An antibody Fv against a thioredoxin family protein

A cysteine marks this site, the first of a closely spaced pair, sitting in a loop just ahead of a helix. Our target is a thioredoxin family protein from Pseudomonadota, possibly just one domain of it.

The target sequence: MASRLRLYTRKGCGLCDEMLAQAEPVAQRFGLTIDTVDIDADADLRDRYNTLIPVLVLDRTEVCHHFFDQAALERALTGMSTHG

The starting Fv: VH: QVQLVQSGGEVKKPGASVKVSCKASGYNIDVLLISWVRQAPGQGLEWMGWILLNNGRTNYEQKFQGRVTMTTDTSTGTAYMELRSLTSDDTAVYYCARDAGYDGSSYYYYGMGVWGQGTTVTVSS VL: DIQLTQSPDSLAVSLGERATINCKSSQSLTGRLSKTSYLAWYQQKPGQPPKLLIYWASDRASGVPDRFSGSGSGTDFTLTISSLQAEDVAVYYCQQFQGLKWTFGGGTKVDIK

Backbone model:
């Protein structure tokens, strides 16, 4: 039962590149990597995220969107070990 | 056709503030990000910052941090830029611009493809 | 902070000849997720707002004539006007949009020789 950290992205998204760069070192401290998902590969993902990217999601719960929120990610990752 | 229509030119004294508006008009397109760019007479383009229209979040160039406030009125599709503590160095044309964005099937972040007409602000000592 | 340096500052080119403008970035503009270069080129004619010509270093914006092309990657970028026309007299700017803070190059004025 491995938690999954995902970043929903699009080609050519500078904010997405920035969020990934900021989030990677935090995720690494908790032993996680970030899976990137191109929303244009799936019509449902595009409909859901087209105006929200970048969106960082831990399992099924949004951590932040547009801008990286380090405190939110740390809270979510710490809460993950509690709810297990 | 999407247009950005800015408020009219202004003459200000040093120490005053100016607030420029930028209203999106035309087709119903989700305008996500508005940049503000200024150009002093005979000079190049200077990026001031941007604002996300859907949530009001901003990012300012360090030079303007503390003097600029960008806001939005989502009910009218209008972005605002207020610059405080004006000096003669702030005399410029102020532009709003949005990304080139929507291609009819998806939204992409790339270049400032739609520009307002510019607002001339003159700060006379 | 990412700085952009354009060269030359001004350029005079005969009608129908090639104009070449360079933009150099202090840091790579290549995206982490793709090989996309976060660089755009703008044309500005007197009394007018800037007009987007090129985005992602090499993609022409809608309605931009084929004589305009962009190339380069990493830190070195070029705008080429393959056959200069009278209406191409303008100042040209590069602009990076990597990360949260954006910058413009200093501009290159293109005139007819």
């Amino acid at each position: 039962m491995a938690s999954r950290l995902r970043l929903y992205t699009r080609k050519g998204c500078g904010l997405c590149d920035e969020m990934l760069a900021q989030a990677e070192p935090v995720a690494q401290r908790f032993g996680l990597t970030i899976d990137t998902v191109d929303i244009d590969a799936d019509a449902d993902l595009r409909d859901r995220y087209n105006t929200l990217i970048p969106v960082l999601v831990l399992d099924r719960t949004e951590v932040c969107h547009h801008f990286f929120d380090q405190a939110a990610l740390e809270r979510a990752l710490t809460g993950m070990s509690t709810h297990g | 056709q999407v247009q950005l229509v800015q408020s009219g030119g202004e003459v200000k004294k040093p120490g005053a503030s100016v607030k420029v508006s930028c209203k999106a008009s035309g087709y119903n397109i989700d305008v996500l990000l508005i940049s503000w760019v200024r150009q002093a007479p005979g000079q190049g383009l200077e990026w001031m910052g941007w604002i996300l229209l859907n949530n009001g979040r901003t990012n300012y160039e360090q030079k303007f941090q503390g003097r600029v406030t960008m806001t939005t009125d989502t009910s009218t599709g209008t972005a605002y830029m207020e610059l405080r503590s004006l000096t003669s160095d702030d005399t410029a044309v102020y532009y709003c611009a949005r990304d080139a964005g929507y291609d009819g099937s998806s939204y992409y972040y790339y270049g400032m493809g739609v520009w307002g007409q510019g607002t001339t602000v003159t700060v006379s000592s | 902070d990412i700085q952009l340096t354009q060269s030359p500052d001004s350029l005079a080119v005969s009608l129908g000849e090639r104009a070449t403008i360079n933009c150099k970035s202090s840091q790579s503009l290549t995206g982490r997720l793709s090989k996309t270069s976060y660089l755009a080129w703008y044309q500005q004619k007197p009394g007018q707002p800037p007009k987007l010509l090129i985005y992602w270093a090499s993609d022409r914006a809608s309605g931009v004539p084929d004589r305009f092309s962009g190339s380069g990657s990493g830190t070195d970028f070029t705008l080429t006007i393959s056959s200069l026309q009278a209406e191409d007299v303008a100042v040209y700017y590069c602009q990076q949009f990597q990360g949260l803070k954006w910058t413009f190059g200093g501009g290159t004025k293109v005139d007819i020789k």

Every structure and outcome here is computed, with the effect of each swap inferred from a predicted interface and never measured. Antibody residues carry HC or LC, for heavy or light chain, and are numbered sequentially along each chain; unprefixed residues are the target's. We compare each mutant with the reference, the best design so far.

We begin in CDR-H3 with HC Y107H. The tyrosine hydrogen-bonds through its backbone to target R10 and N50. Against the reference, the predicted binding outcome is a wash. The histidine makes no lasting contact, while LC W56 gains a hydrogen bond to the G12 backbone, perhaps compensating. We keep the starting design.

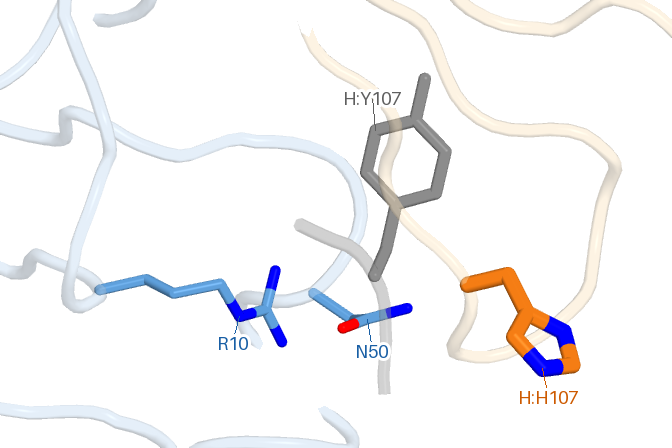
HC Y107H near R10 and N50, with the old side chain gray, the new one orange and target residues blue. Here and below, any dashes link polar atoms that lie close in one sampled model; the text goes by what most predictions agree on, which may be fewer bonds.

Next door is HC Y108L, where the tyrosine rests against R10. When this swap enters the reference, predicted binding declines. The mutant cannot be placed reliably. An aromatic face suits arginine's flat, charged tip, and leucine may be a poor substitute.

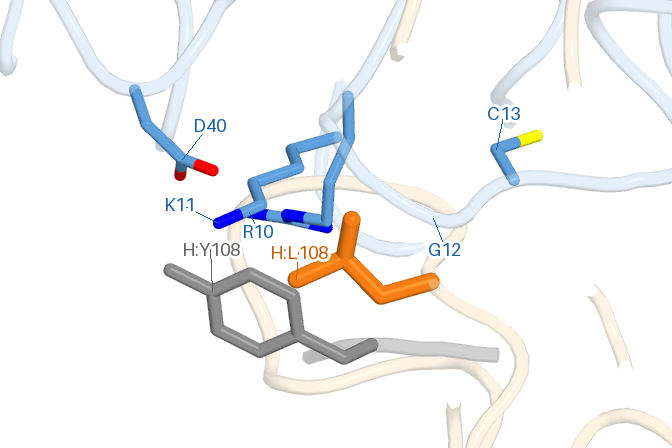
HC Y108L laid onto the earlier pose, near R10, K11, G12 and C13.

We try HC Y107L, revisiting the backbone bonds to R10 and N50, and modelled binding holds steady. Leucine keeps the bond to R10. With histidine also tolerated, the side chain seems to matter little in this pose.

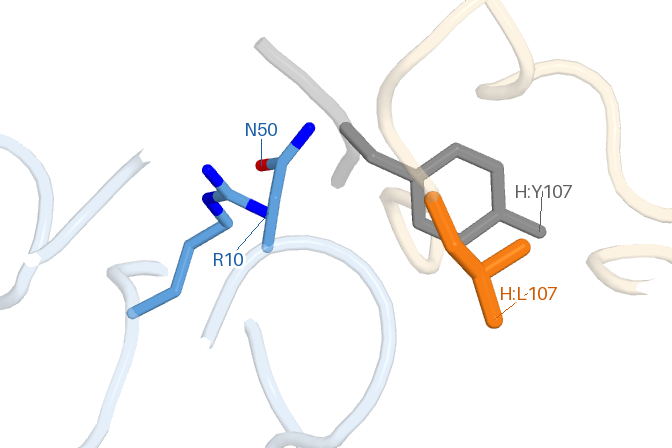
HC Y107L beside R10 and N50.

In CDR-H2, HC R57Y replaces an arginine lying against F67. Set against the reference, its predicted binding is indistinguishable. Tyrosine covers F67 too, though LC L100 loses touch with E18. Either flat group can apparently serve, and the arginine stays.

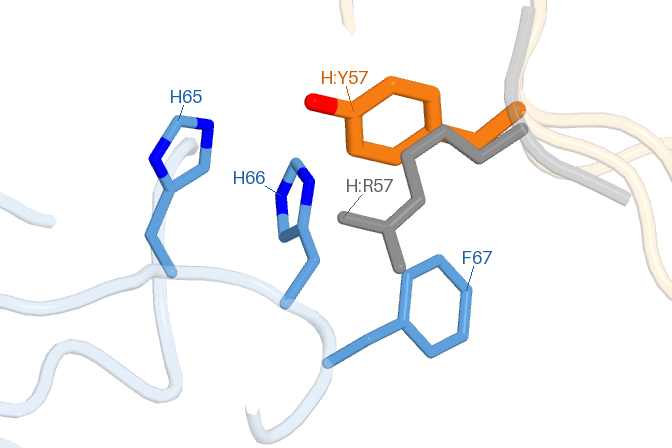
HC R57Y with H65, H66 and F67.

Over in CDR-L3, LC L100Y changes a leucine that touches E18 and F67. Relative to the reference, it makes the predicted interaction stronger. Tyrosine keeps those neighbors, reaches L15 and hydrogen-bonds to the F68 backbone, while HC R57 gains a bond to the H65 backbone. A larger ring with a polar tip probably suits this greasy patch edged with backbone. This becomes the reference.

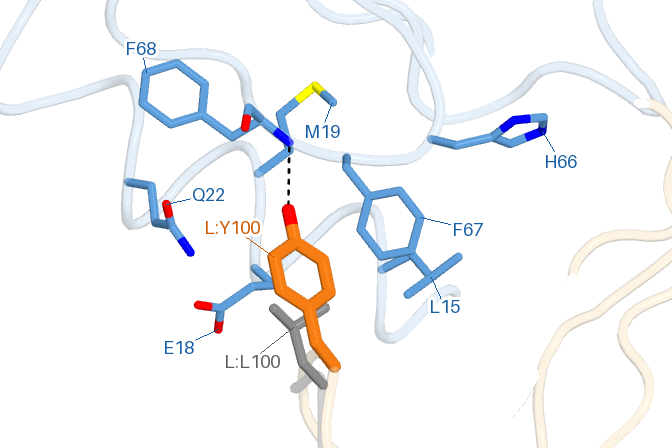
LC L100Y among L15, E18, F67 and F68.

LC G31K, in CDR-L1, adds a side chain where glycine only grazes D17. The calculation suggests unchanged binding. Lysine lies along D17 and forms a salt bridge with E18, and the pose shifts. CDR-H3 gains contacts with R10, C13 and G14, but HC L52 leaves H66, HC R57 loses its H65 bond, and LC L33 loses its backbone bond to D17. These may cancel, and the reference stands.

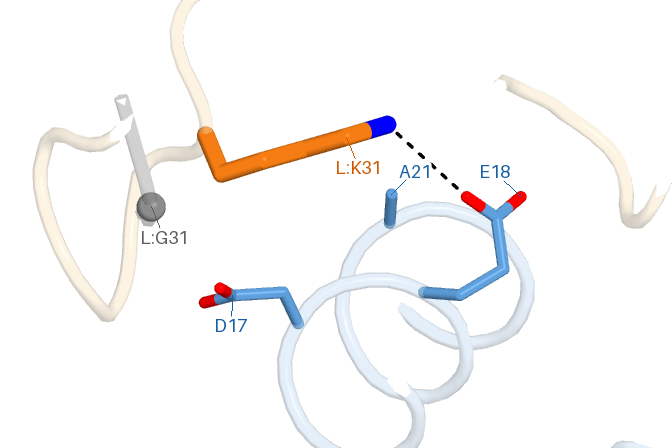
LC G31K near D17, E18 and A21.

Now take HC S106T/LC G31K. The serine skims R10, D40, R46 and N50, and the glycine grazes D17. The predicted outcome is a gain. The pose shifts, with the same salt bridge and the same losses. Threonine hydrogen-bonds to R10 and touches C13, HC Y107 meets G14 and L15, and HC Y108 settles on G12. Since lysine alone is neutral, threonine appears to tip the balance, perhaps through its extra methyl, though we never see it without the lysine. Both swaps join the reference.

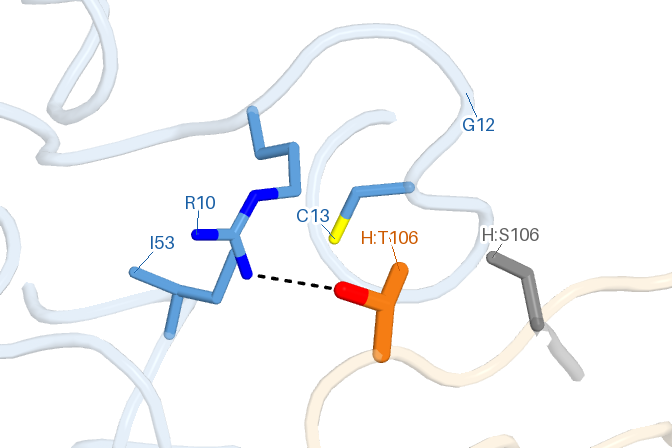
HC S106T near R10, G12, C13 and I53, with the old binder laid onto the new pose.

LC Q98K alters a CDR-L3 glutamine that just brushes E18. With it introduced, predicted binding declines sharply. No dependable pose emerges, and so faint an original contact does not explain why. Evidently a nearby acid is no guarantee that lysine will help.

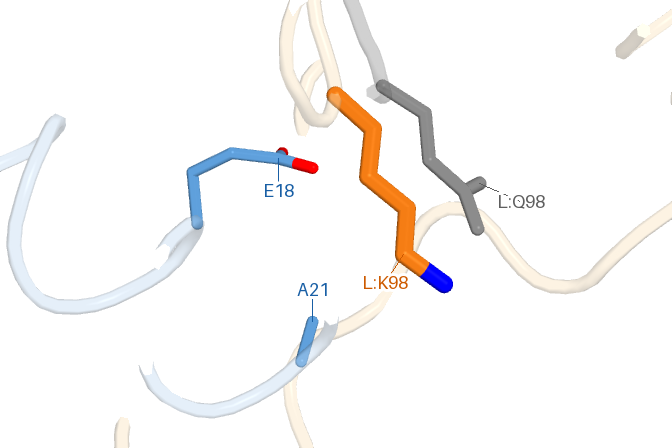
LC Q98K laid onto the earlier pose, near E18 and A21.

We try HC G104S/LC F97H, whose original residues lightly touch T51 and E18, respectively. Modelled binding drops steeply, and the complex is left uncertain. Either residue might support its loop's shape, but we cannot separate the swaps.

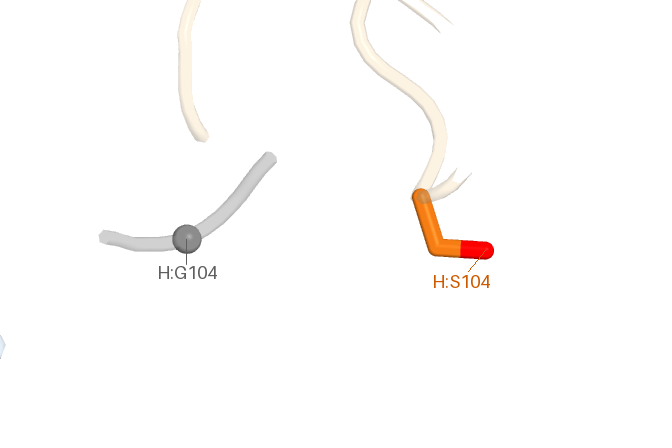
HC G104S laid onto the earlier pose, with no target residue close enough to draw.

LC S34H replaces a CDR-L1 serine that hydrogen-bonds to D17 through both backbone and side chain. Its predicted binding proves far inferior to the reference's. Histidine touches K11 instead, and the D17 bonds are gone. The ring is probably too bulky to sit where the small hydroxyl does.

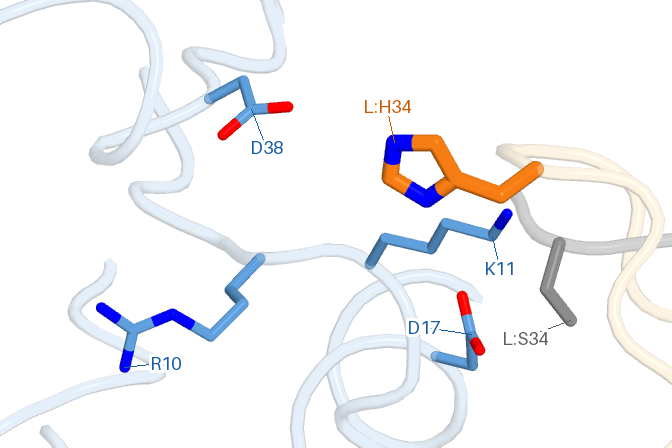
LC S34H with R10, K11, D17 and D38.

In the same loop, LC Y38E changes a tyrosine that leans on D17 and hydrogen-bonds to it. This makes the predicted interaction weaker. Glutamate puts a negative charge beside the aspartate, so repulsion likely replaces a favorable bond, even though LC L33 recovers its backbone bond to D17.

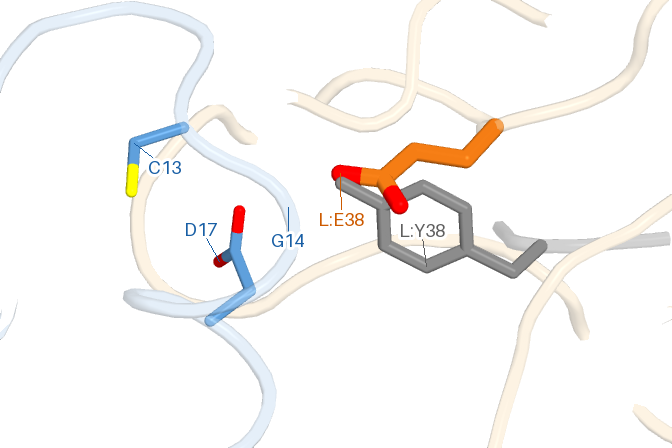
LC Y38E near C13, G14 and D17.

Consider HC Y108Q/LC Y100R. The HC tyrosine covers G12; the LC tyrosine contacts L15, E18, F67 and F68 and bonds to the F68 backbone. The calculation suggests much poorer binding. There is no trustworthy pose, and with both rings gone, this mutant alone cannot apportion the loss.

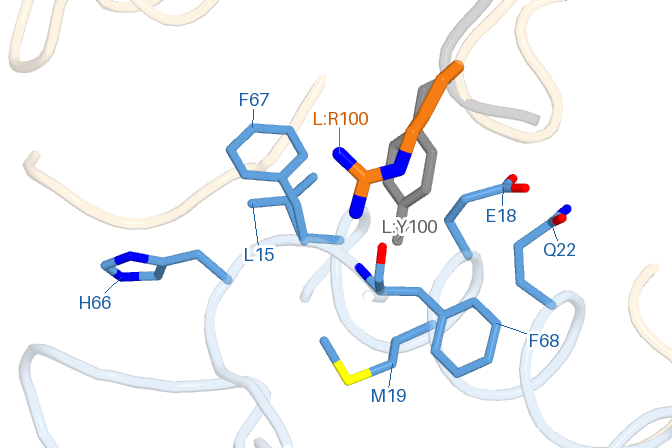
LC Y100R laid onto the earlier pose, among L15, E18, F67 and F68.

LC Y100A trims that same LC tyrosine, with its hold on L15, E18, F67 and F68, to a methyl. The predicted outcome is a heavy loss. The Fv finds no convincing placement, plausibly because alanine can neither fill the patch nor reach the F68 backbone.

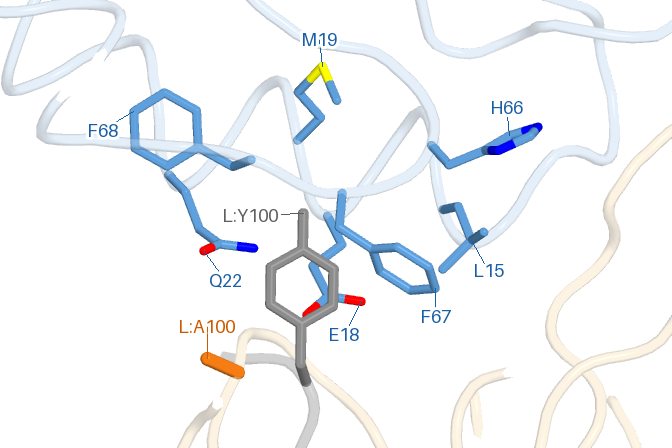
LC Y100A with L15, E18, F67 and F68.

Back in CDR-H3, HC S105D replaces a serine that hydrogen-bonds to R10 and N50. When it goes in, predicted binding declines. Aspartate holds no steady contact, despite the prospect of pairing with R10. The position may need a small, neutral group that can donate a hydrogen bond.

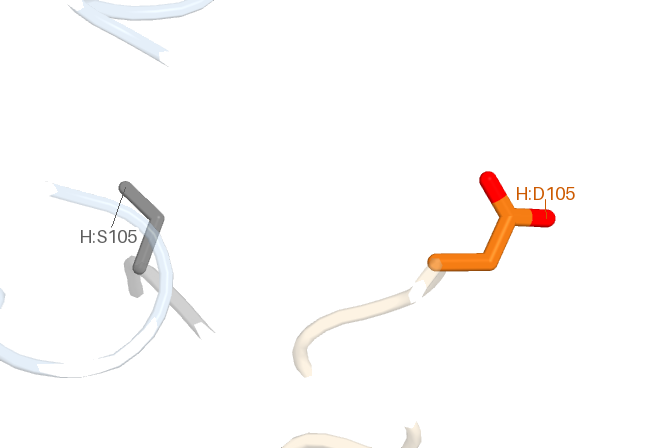
HC S105D with the old binder laid onto the new pose, and no target residue close enough to draw.

We try HC Y109H/LC Y100N. The CDR-H3 tyrosine sits against G14 and L15, and the LC tyrosine spans L15, E18, F67 and F68. Modelled binding falls a long way, leaving no credible pose. Both swaps bring smaller, more polar groups to L15, which may be the trouble, but neither is tested alone.

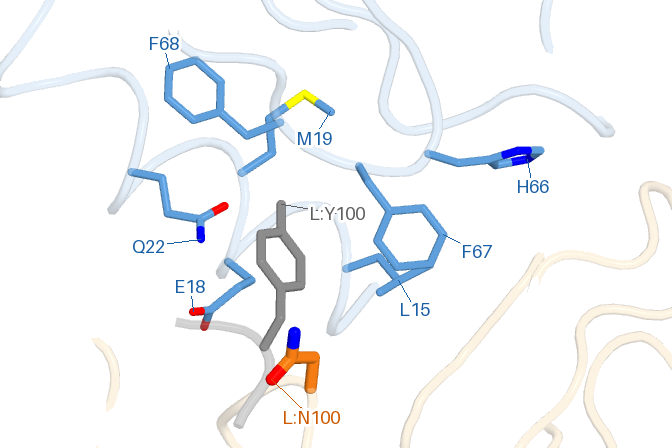
LC Y100N among L15, E18, F67 and F68.

HC Y109L changes only the tyrosine against G14 and L15. Set against the reference, its predicted binding is far superior. Leucine keeps both contacts, and LC F97 now rests on E18. A compact hydrophobic side chain may let the start of the helix seat more snugly, though such similar contacts hardly explain the size of the gain. This is our new reference.

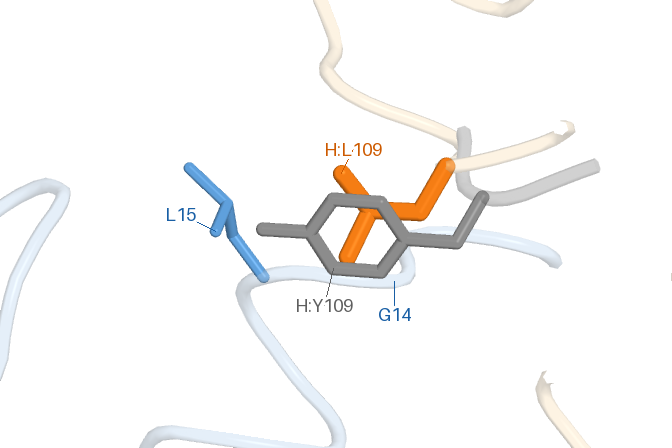
HC Y109L against G14 and L15.

LC Y100R, on its own, replaces the ring that spans L15, E18, F67 and F68. It makes the predicted interaction much weaker. The pose is unresolved. Arginine has length and could in principle pair with E18, but its charge probably fits badly among these hydrophobic residues. The tyrosine stays.

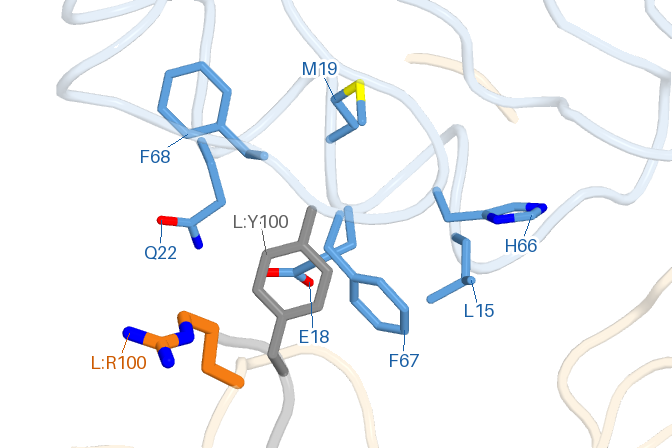
LC Y100R laid onto the earlier pose, beside L15, E18, F67 and F68.

The best design, then, carries HC S106T/Y109L and LC G31K/L100Y. Its interface is modelled with confidence, and its predicted binding is far better than that of the starting Fv.

Its sequence: VH: QVQLVQSGGEVKKPGASVKVSCKASGYNIDVLLISWVRQAPGQGLEWMGWILLNNGRTNYEQKFQGRVTMTTDTSTGTAYMELRSLTSDDTAVYYCARDAGYDGSTYYLYGMGVWGQGTTVTVSS VL: DIQLTQSPDSLAVSLGERATINCKSSQSLTKRLSKTSYLAWYQQKPGQPPKLLIYWASDRASGVPDRFSGSGSGTDFTLTISSLQAEDVAVYYCQQFQGYKWTFGGGTKVDIK

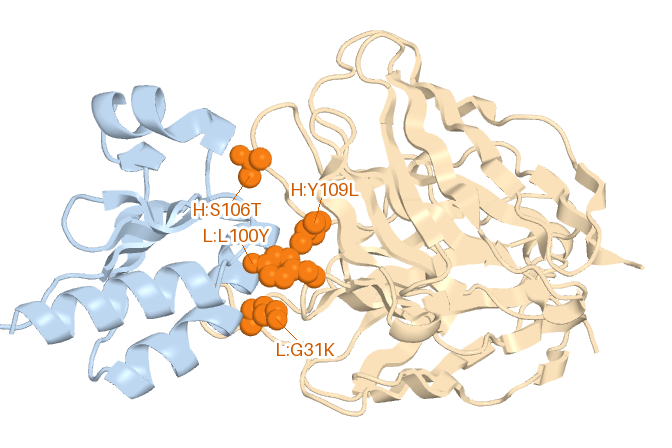
The whole final complex, target pale blue and binder pale orange, with side chains that differ from the start as orange spheres.

So what does this target want? The predictions favor hydrophobic cover over L15 and F67. At LC 100 that means tyrosine, which also bonds to the F68 backbone; leucine does less well, and alanine and arginine far worse. At HC 109, against G14 and L15, leucine is preferred to tyrosine. Beside F67, HC 57 accepts arginine or tyrosine, at least in the starting pose.

For D17, the predictions favor neutral hydrogen-bond donors, serine at LC 34 and tyrosine at LC 38. Around R10, N50 and C13, they favor small hydroxyl side chains, serine at HC 105 and threonine at HC 106, the latter in company with lysine at LC 31 facing E18. Tyrosine is worth keeping at HC 108.

The things they warn against are extra bulk at LC 34, an acid beside D17, and a charge added merely because its opposite lies nearby: lysine at LC 98, arginine at LC 100 and aspartate at HC 105 all lower predicted binding.